Nanobody mutations against a DUF4160 domain-containing protein

Target, the DUF4160 domain-containing protein from Longimicrobium sp.: MPVIIREGSWRIWIHTDDHGRPHVHVYRRGARAKILLPTAGAPAGVLSRRAMTDRDAVAAVALVEVYAEELMSAWRRIHGLSETD

Starting nanobody (VHH), numbered sequentially along the chain: QVQLVESGGGSVQAGGSLRLSCAASGSGFRSNTDGWYRQAPGKQRELVAAIINEDTFIYADFVKGRFTISRDNAKNTVYLQMNSLKPEDTAVYYCKAAKFPLENRDEIIHYWGQGTQVTVSS

The predicted pose of the binder on its target:
């Protein structure tokens, strides 16, 4: 699994076998969360989390929104989502 | 019931400076994640700067050291100090915050300010 974003103690990666709504995995110091990528009709949000405080979950969502375009591009590339051939 | 109120916008000559403020109000609200975004006519809204979890500072590439984001926790206010302004910085600037609601809810709530106009003339 490639780590897409490294920011301080934060790591964001995309699982190749994930499906459904675009989302990423965010890790920090043993805590983790699945974060929905923002779309035209919905902001980023928490799908699920483990061992992550409310404060860190807010930060994880904010981090995903900061990198939203890069993460969505990576999601599409990894899962082969294209309107072309 | 959180409200974000931007102030400090206005008109300035190229090379000038402005300091934007974003005060957050509302019972029990304390933001640990704040950002400034901007949108010029006909363009998409883009990140300018963000503070994440009080210790991670992110700036868009176009900032190039000209802007500084900071936070005054006692006033629950985030600032954007804008120096060496250029005409291409002309845009509406929005502050953004997010919070986790009361403990028995799992949904992050996102807040945007109404925006403040920054106009930089040649």

All structures and effects were computed rather than measured, by comparing predicted models of the complex.

Step 1. T56F and I108F were made together. In CDR2, Thr56 had rested on target Glu7, and in CDR3, Ile108 had covered target Val46, Val58 and Val61. The pair appeared to improve predicted binding and became the incumbent. The pose shifted: Phe56 lay against target Glu7, Trp10 and Leu63, Phe108 moved to target Pro43, and binder Asn53 lost its hydrogen bonds. The broader nonpolar contact at 56 may have helped, but neither mutation was tested alone.

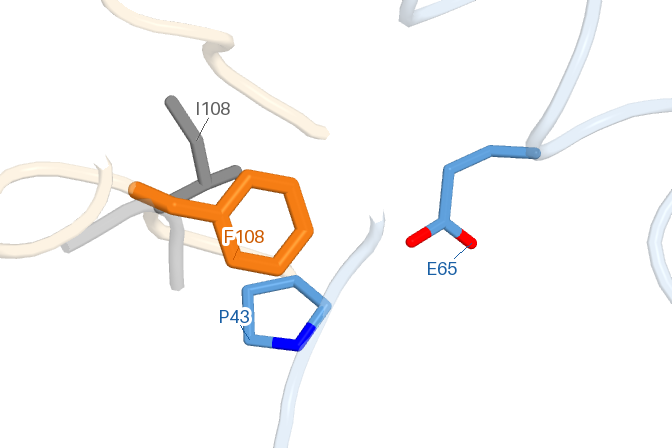
I108F near target Pro43 and Glu65, with the old binder laid onto the new pose, the old side chain gray, the new one orange and target residues blue. Throughout, dashed lines are the polar contacts of just the one model drawn; the description keeps to bonds found in a majority of the models.

Step 2. I52L and F100W altered CDR2 Ile52, which had touched target Ala59, Ala62, Leu63 and Val66, and CDR3 Phe100, which had touched target Val61, Ala62 and Glu65. When they were introduced into the incumbent, predicted binding was greatly weakened, and both were dropped. The model could not place the binder reliably, leaving no contacts to interpret. Either new shape may have fitted the target helix poorly.

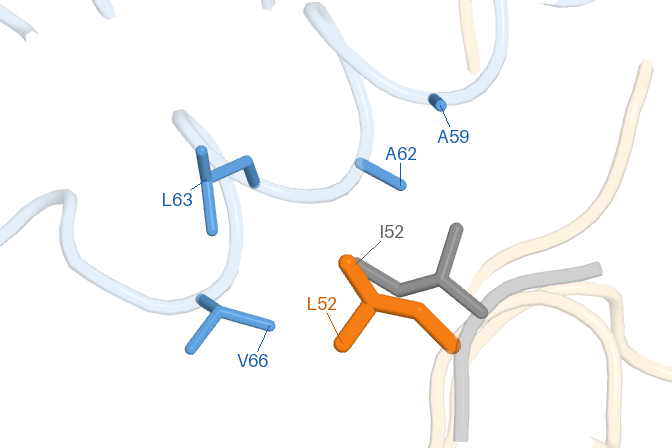
I52L beside target Ala59, Ala62, Leu63 and Val66.

Step 3. D34T replaced a CDR1 aspartate with no consistent target contact. The variant's modelled interaction kept about the strength of the incumbent, which stayed in place. Thr34 also made no lasting contact, so the lost charge probably mattered little.

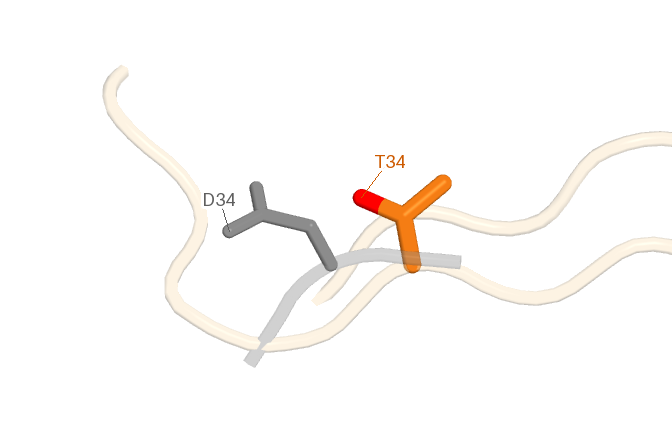
D34T, with no target residue near enough to be drawn.

Step 4. H110R replaced a CDR3 histidine that had no stable hold on the target. The mutation was predicted to stabilize the complex and was carried forward. Arg110 formed a salt bridge with target Glu65 and a hydrogen bond to the backbone of target Thr39. Its length and positive charge likely let it engage partners that histidine could not.

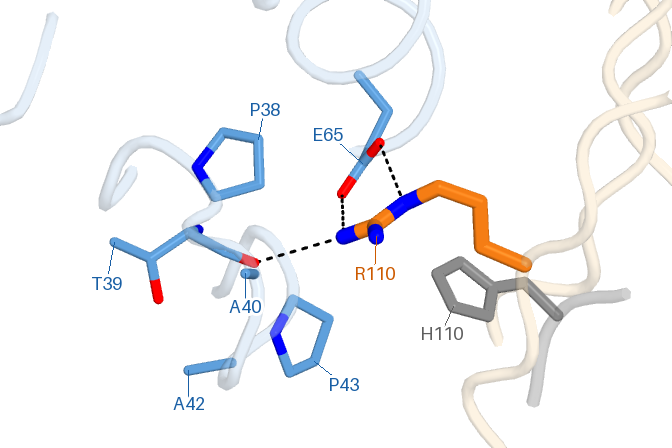
H110R among target Pro38, Thr39, Ala40, Ala42, Pro43 and Glu65.

Step 5. F108R replaced the CDR3 ring that by then lay on target Pro43 and Glu65. The prediction showed essentially no change from the incumbent, and Phe108 was retained. Arg108 still leaned on Pro43 but formed no salt bridge with Glu65, suggesting that this position did not require an aromatic ring.

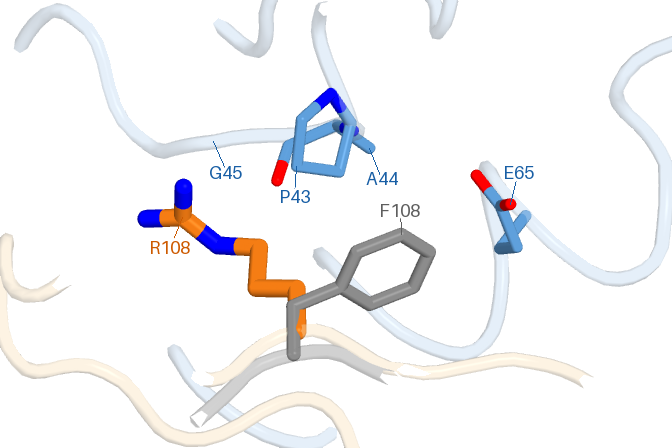
F108R near target Pro43, Ala44, Gly45 and Glu65.

Step 6. I52F enlarged the CDR2 residue seated on target Ala59, Ala62, Leu63 and Val66. Predicted affinity fell sharply, and Ile52 stayed. Phe52 met target Val58, Ala59 and Ala62 but missed Leu63 and Val66, while binder Phe56 lost target Glu7 and Leu63. The ring was probably too bulky for this seat and disturbed its neighbour.

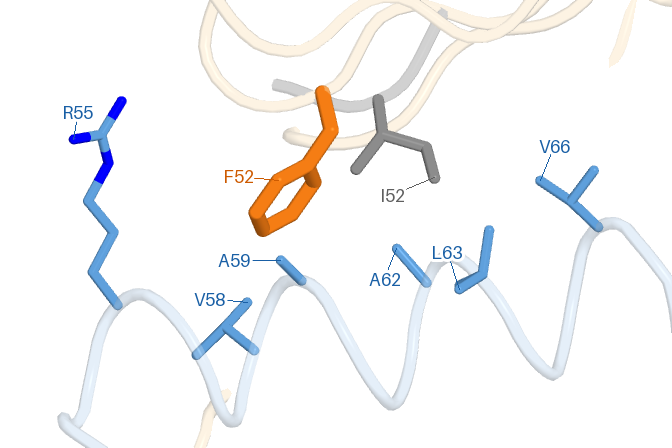
I52F against target Val58, Ala59, Ala62, Leu63 and Val66.

Step 7. L102Y and E103F put aromatic rings into CDR3, where Leu102 had touched target Asp54, Ala57 and Val58, and Glu103 had no regular partner. The pair appeared to have little effect on predicted binding and was not kept. Tyr102 held only Val58, while Phe103 picked up Asp54, so contact seemed to be redistributed without being extended.

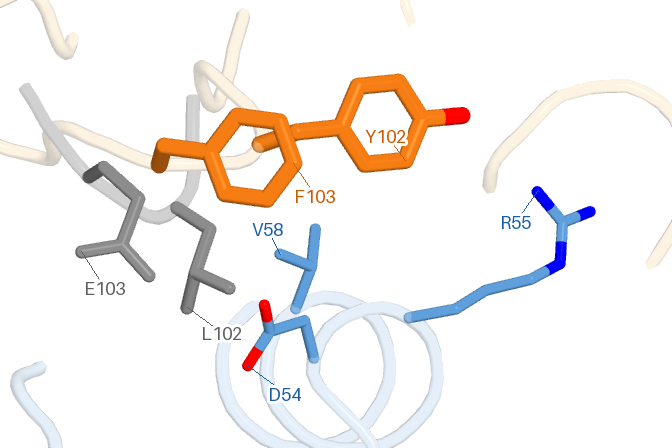
L102Y and E103F near target Asp54, Arg55 and Val58, with the old binder laid onto the new pose.

Step 8. N53L replaced a CDR2 asparagine that only grazed target Val58. When it was introduced, predicted binding improved, giving a new incumbent. Leu53 settled against target Arg55, Val58 and Ala59. Framework Gln44 and Arg45 gained contact with target Glu69, though binder Phe56 and Leu102 gave up some packing. With the asparagine's hydrogen bonds already gone, leucine likely suited this largely nonpolar patch better.

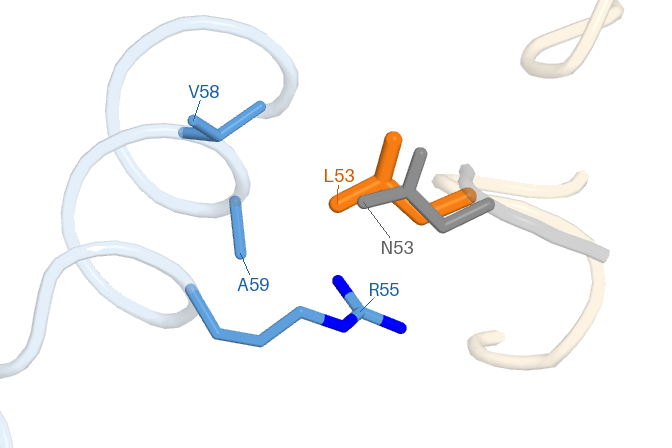
N53L beside target Arg55, Val58 and Ala59.

Step 9. L53F and K96Y changed CDR2 Leu53, which had covered target Arg55, Val58 and Ala59, and CDR3 Lys96, which had hydrogen-bonded to the backbone of target Glu65. The modelled interaction lost strength against the incumbent, and the pair was discarded. Phe53 kept only Val58 and Ala59, Tyr96 merely brushed Glu65, and binder Ile52 came off target Val66. Either the bulkier ring at 53 or the missing lysine could have been responsible.

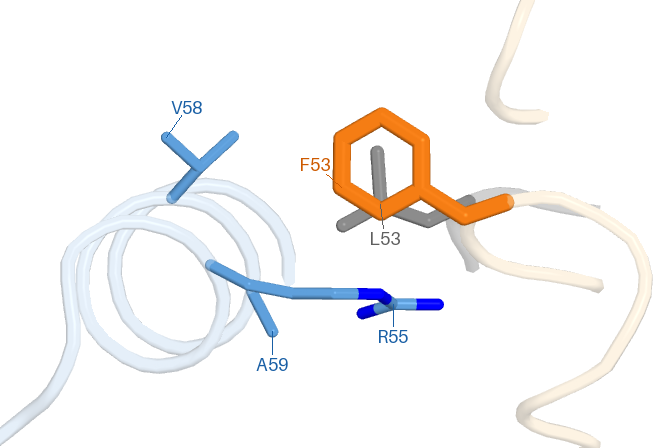
L53F beside target Arg55, Val58 and Ala59.

Step 10. D55P replaced the CDR2 aspartate that had formed a salt bridge with target Arg55. The predicted outcome was a less stable complex, so Asp55 remained. Pro55 found no steady partner, and framework Arg45 lost its packing against target Glu69. Losing the charge pair was the likely cost, although proline may also have strained the loop.

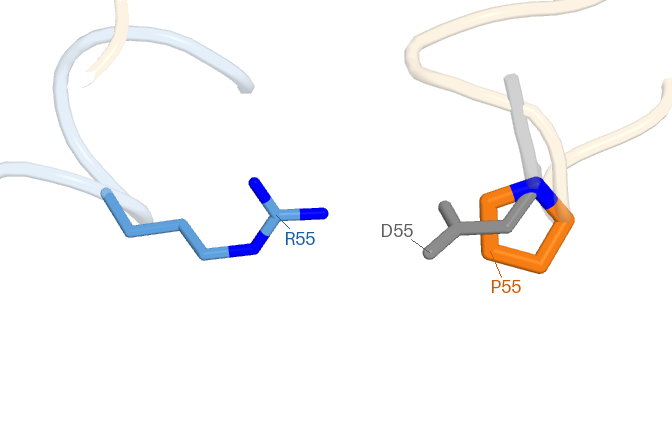
D55P near target Arg55.

Step 11. L102V and R110G shortened CDR3 Leu102, which had rested on target Val58, and Arg110, which at this point held only its salt bridge to target Glu65. The computed result was no appreciable change from the incumbent, and neither was adopted. Val102 scarcely reached Val58, Gly110 made no lasting contact, and binder Lys96 lost its hydrogen bond to Glu65. The contacts did not explain why these losses were tolerated.

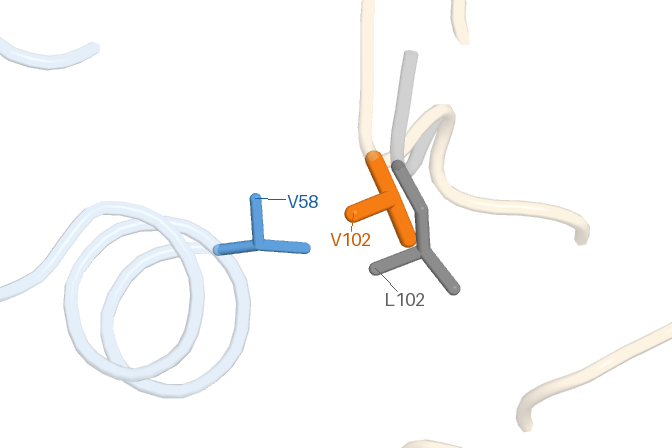
L102V beside target Val58.

Step 12. A98F and E107R changed CDR3 residues that both lacked consistent target contact. Predicted affinity climbed, and both entered the incumbent. Phe98 lay on target Glu65 and Val66, while Arg107 found no partner. Binder Arg110 regained its hydrogen bond to target Thr39, and binder Lys96 lost its own to Glu65. The ring plausibly filled unused space beside the helix, but its effect was not separated from the charge reversal.

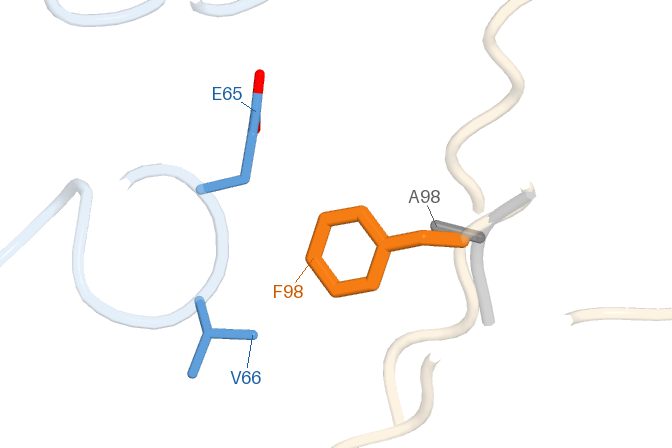
A98F beside target Glu65 and Val66.

Step 13. N32V in CDR1 and D106F in CDR3 replaced polar residues with no persistent target contact. Together they appeared to impair predicted binding severely and were dropped. Val32 reached target Val58 and Ala62, and Phe106 reached target Asp54, Ala57 and Val58. Binder Phe56 and Lys96 also gained contacts, but binder Gln44, Phe98 and Phe100 lost target Ser73, Val66 and Val61, respectively. The new packing may have drawn the binder away from more useful contacts.

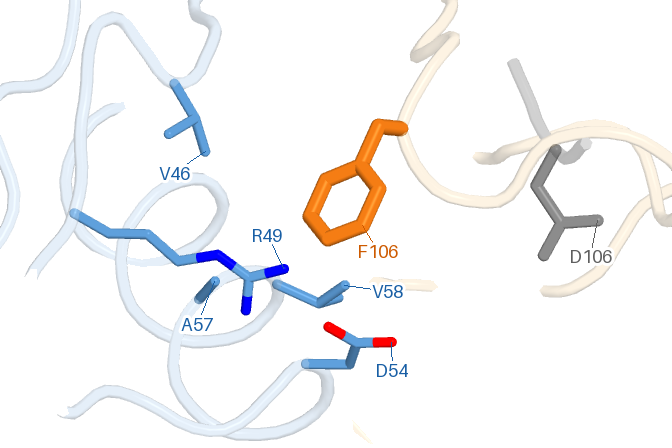
D106F near target Val46, Arg49, Asp54, Ala57 and Val58, with the old binder laid onto the new pose.

Step 14. T33A trimmed a CDR1 threonine in light contact with target Ala62 and Val66. When it was introduced into the incumbent, predicted binding weakened, so Thr33 stayed. Ala33 had no steady contact, although binder Phe56 regained target Leu63. Threonine may have filled a small gap or supported the neighbouring loops.

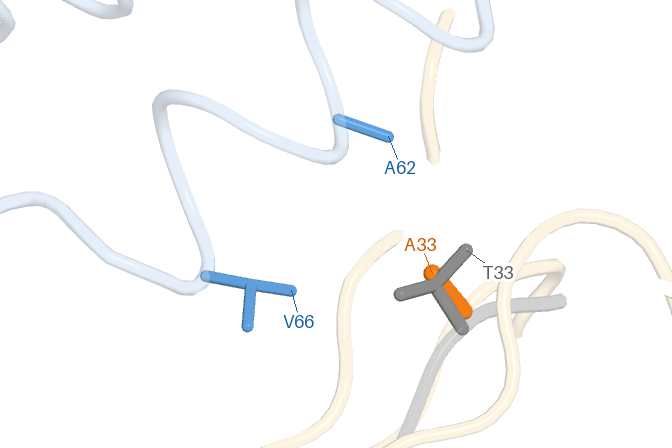
T33A near target Ala62 and Val66.

Step 15. T33A was paired with D106F. Binder Thr33 had skimmed target Ala62 and Val66, while binder Asp106 had no regular partner. The modelled interaction lost strength against the incumbent, which was retained. Ala33 just reached Ala62, and Phe106 spread over target Val46, Arg49, Asp54, Ala57 and Val58. CDR2 gained contacts, but binder Gln44 again lost target Ser73, and binder Phe100 lost target Ala62 and Glu65. The ring did not make up for T33A, perhaps because its packing came at the expense of existing contacts.

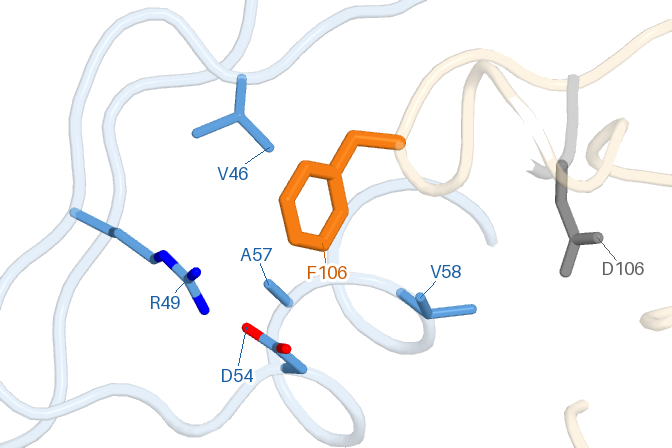
D106F beside target Val46, Arg49, Asp54, Ala57 and Val58, with the old binder overlaid on the new pose.

Step 16. R110G, made alone, removed the CDR3 side chain linking target Glu65 and the Thr39 backbone. It was predicted to destabilize the complex and was not kept. Gly110 made neither interaction, which likely explained the loss. The same mutation had been tolerated in step 11, possibly because the Thr39 bond was absent then, though L102V and the earlier background also differed.

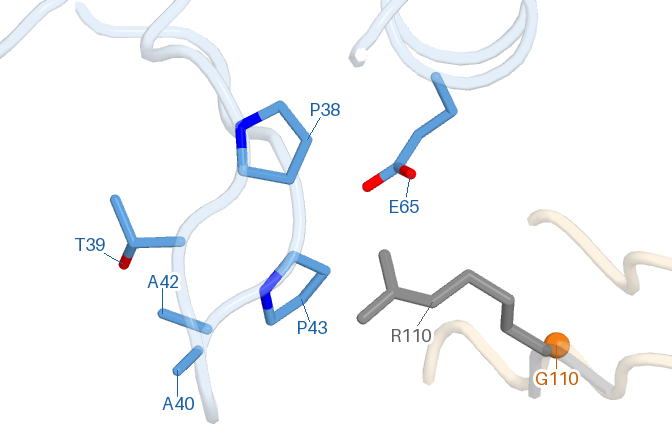
R110G among target Pro38, Thr39, Ala40, Ala42, Pro43 and Glu65.

The best design was the incumbent from step 12, carrying N53L, T56F, A98F, E107R, I108F and H110R. Its interface was modelled with confidence, and its predicted binding was far better than that of the starting nanobody.

Final sequence: QVQLVESGGGSVQAGGSLRLSCAASGSGFRSNTDGWYRQAPGKQRELVAAIILEDFFIYADFVKGRFTISRDNAKNTVYLQMNSLKPEDTAVYYCKAFKFPLENRDRFIRYWGQGTQVTVSS

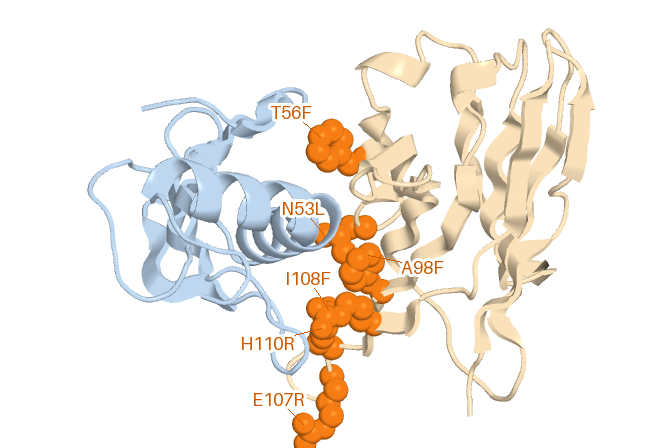
The whole final complex, with the target pale blue, the binder pale orange and side chains that differ from the start as orange spheres.

The predictions favored nonpolar cover along the target helix from Arg55 to Tyr67. On the binder, this meant isoleucine at 52 and leucine at 53, with phenylalanines at 98 and 100 and another at 56 reaching target Glu7 and Trp10, although those rings were never tested singly. Charge pairs flanked this core: binder Asp55 with target Arg55, and binder Arg110 with target Glu65. Binder Thr33 was preferred to alanine despite its light contact. Framework Tyr37, Gln44, Arg45 and Leu47 met the target from Val66 to Ser73 but were not varied, while binder positions 34, 102, 103 and 108 tolerated the substitutions tried.

The predictions disfavored phenylalanine at binder position 52, proline at 55 and, in the final background, glycine at 110. They also went against I52L with F100W, L53F with K96Y, and both variants containing D106F, in which added hydrophobic contact came with losses elsewhere in the interface.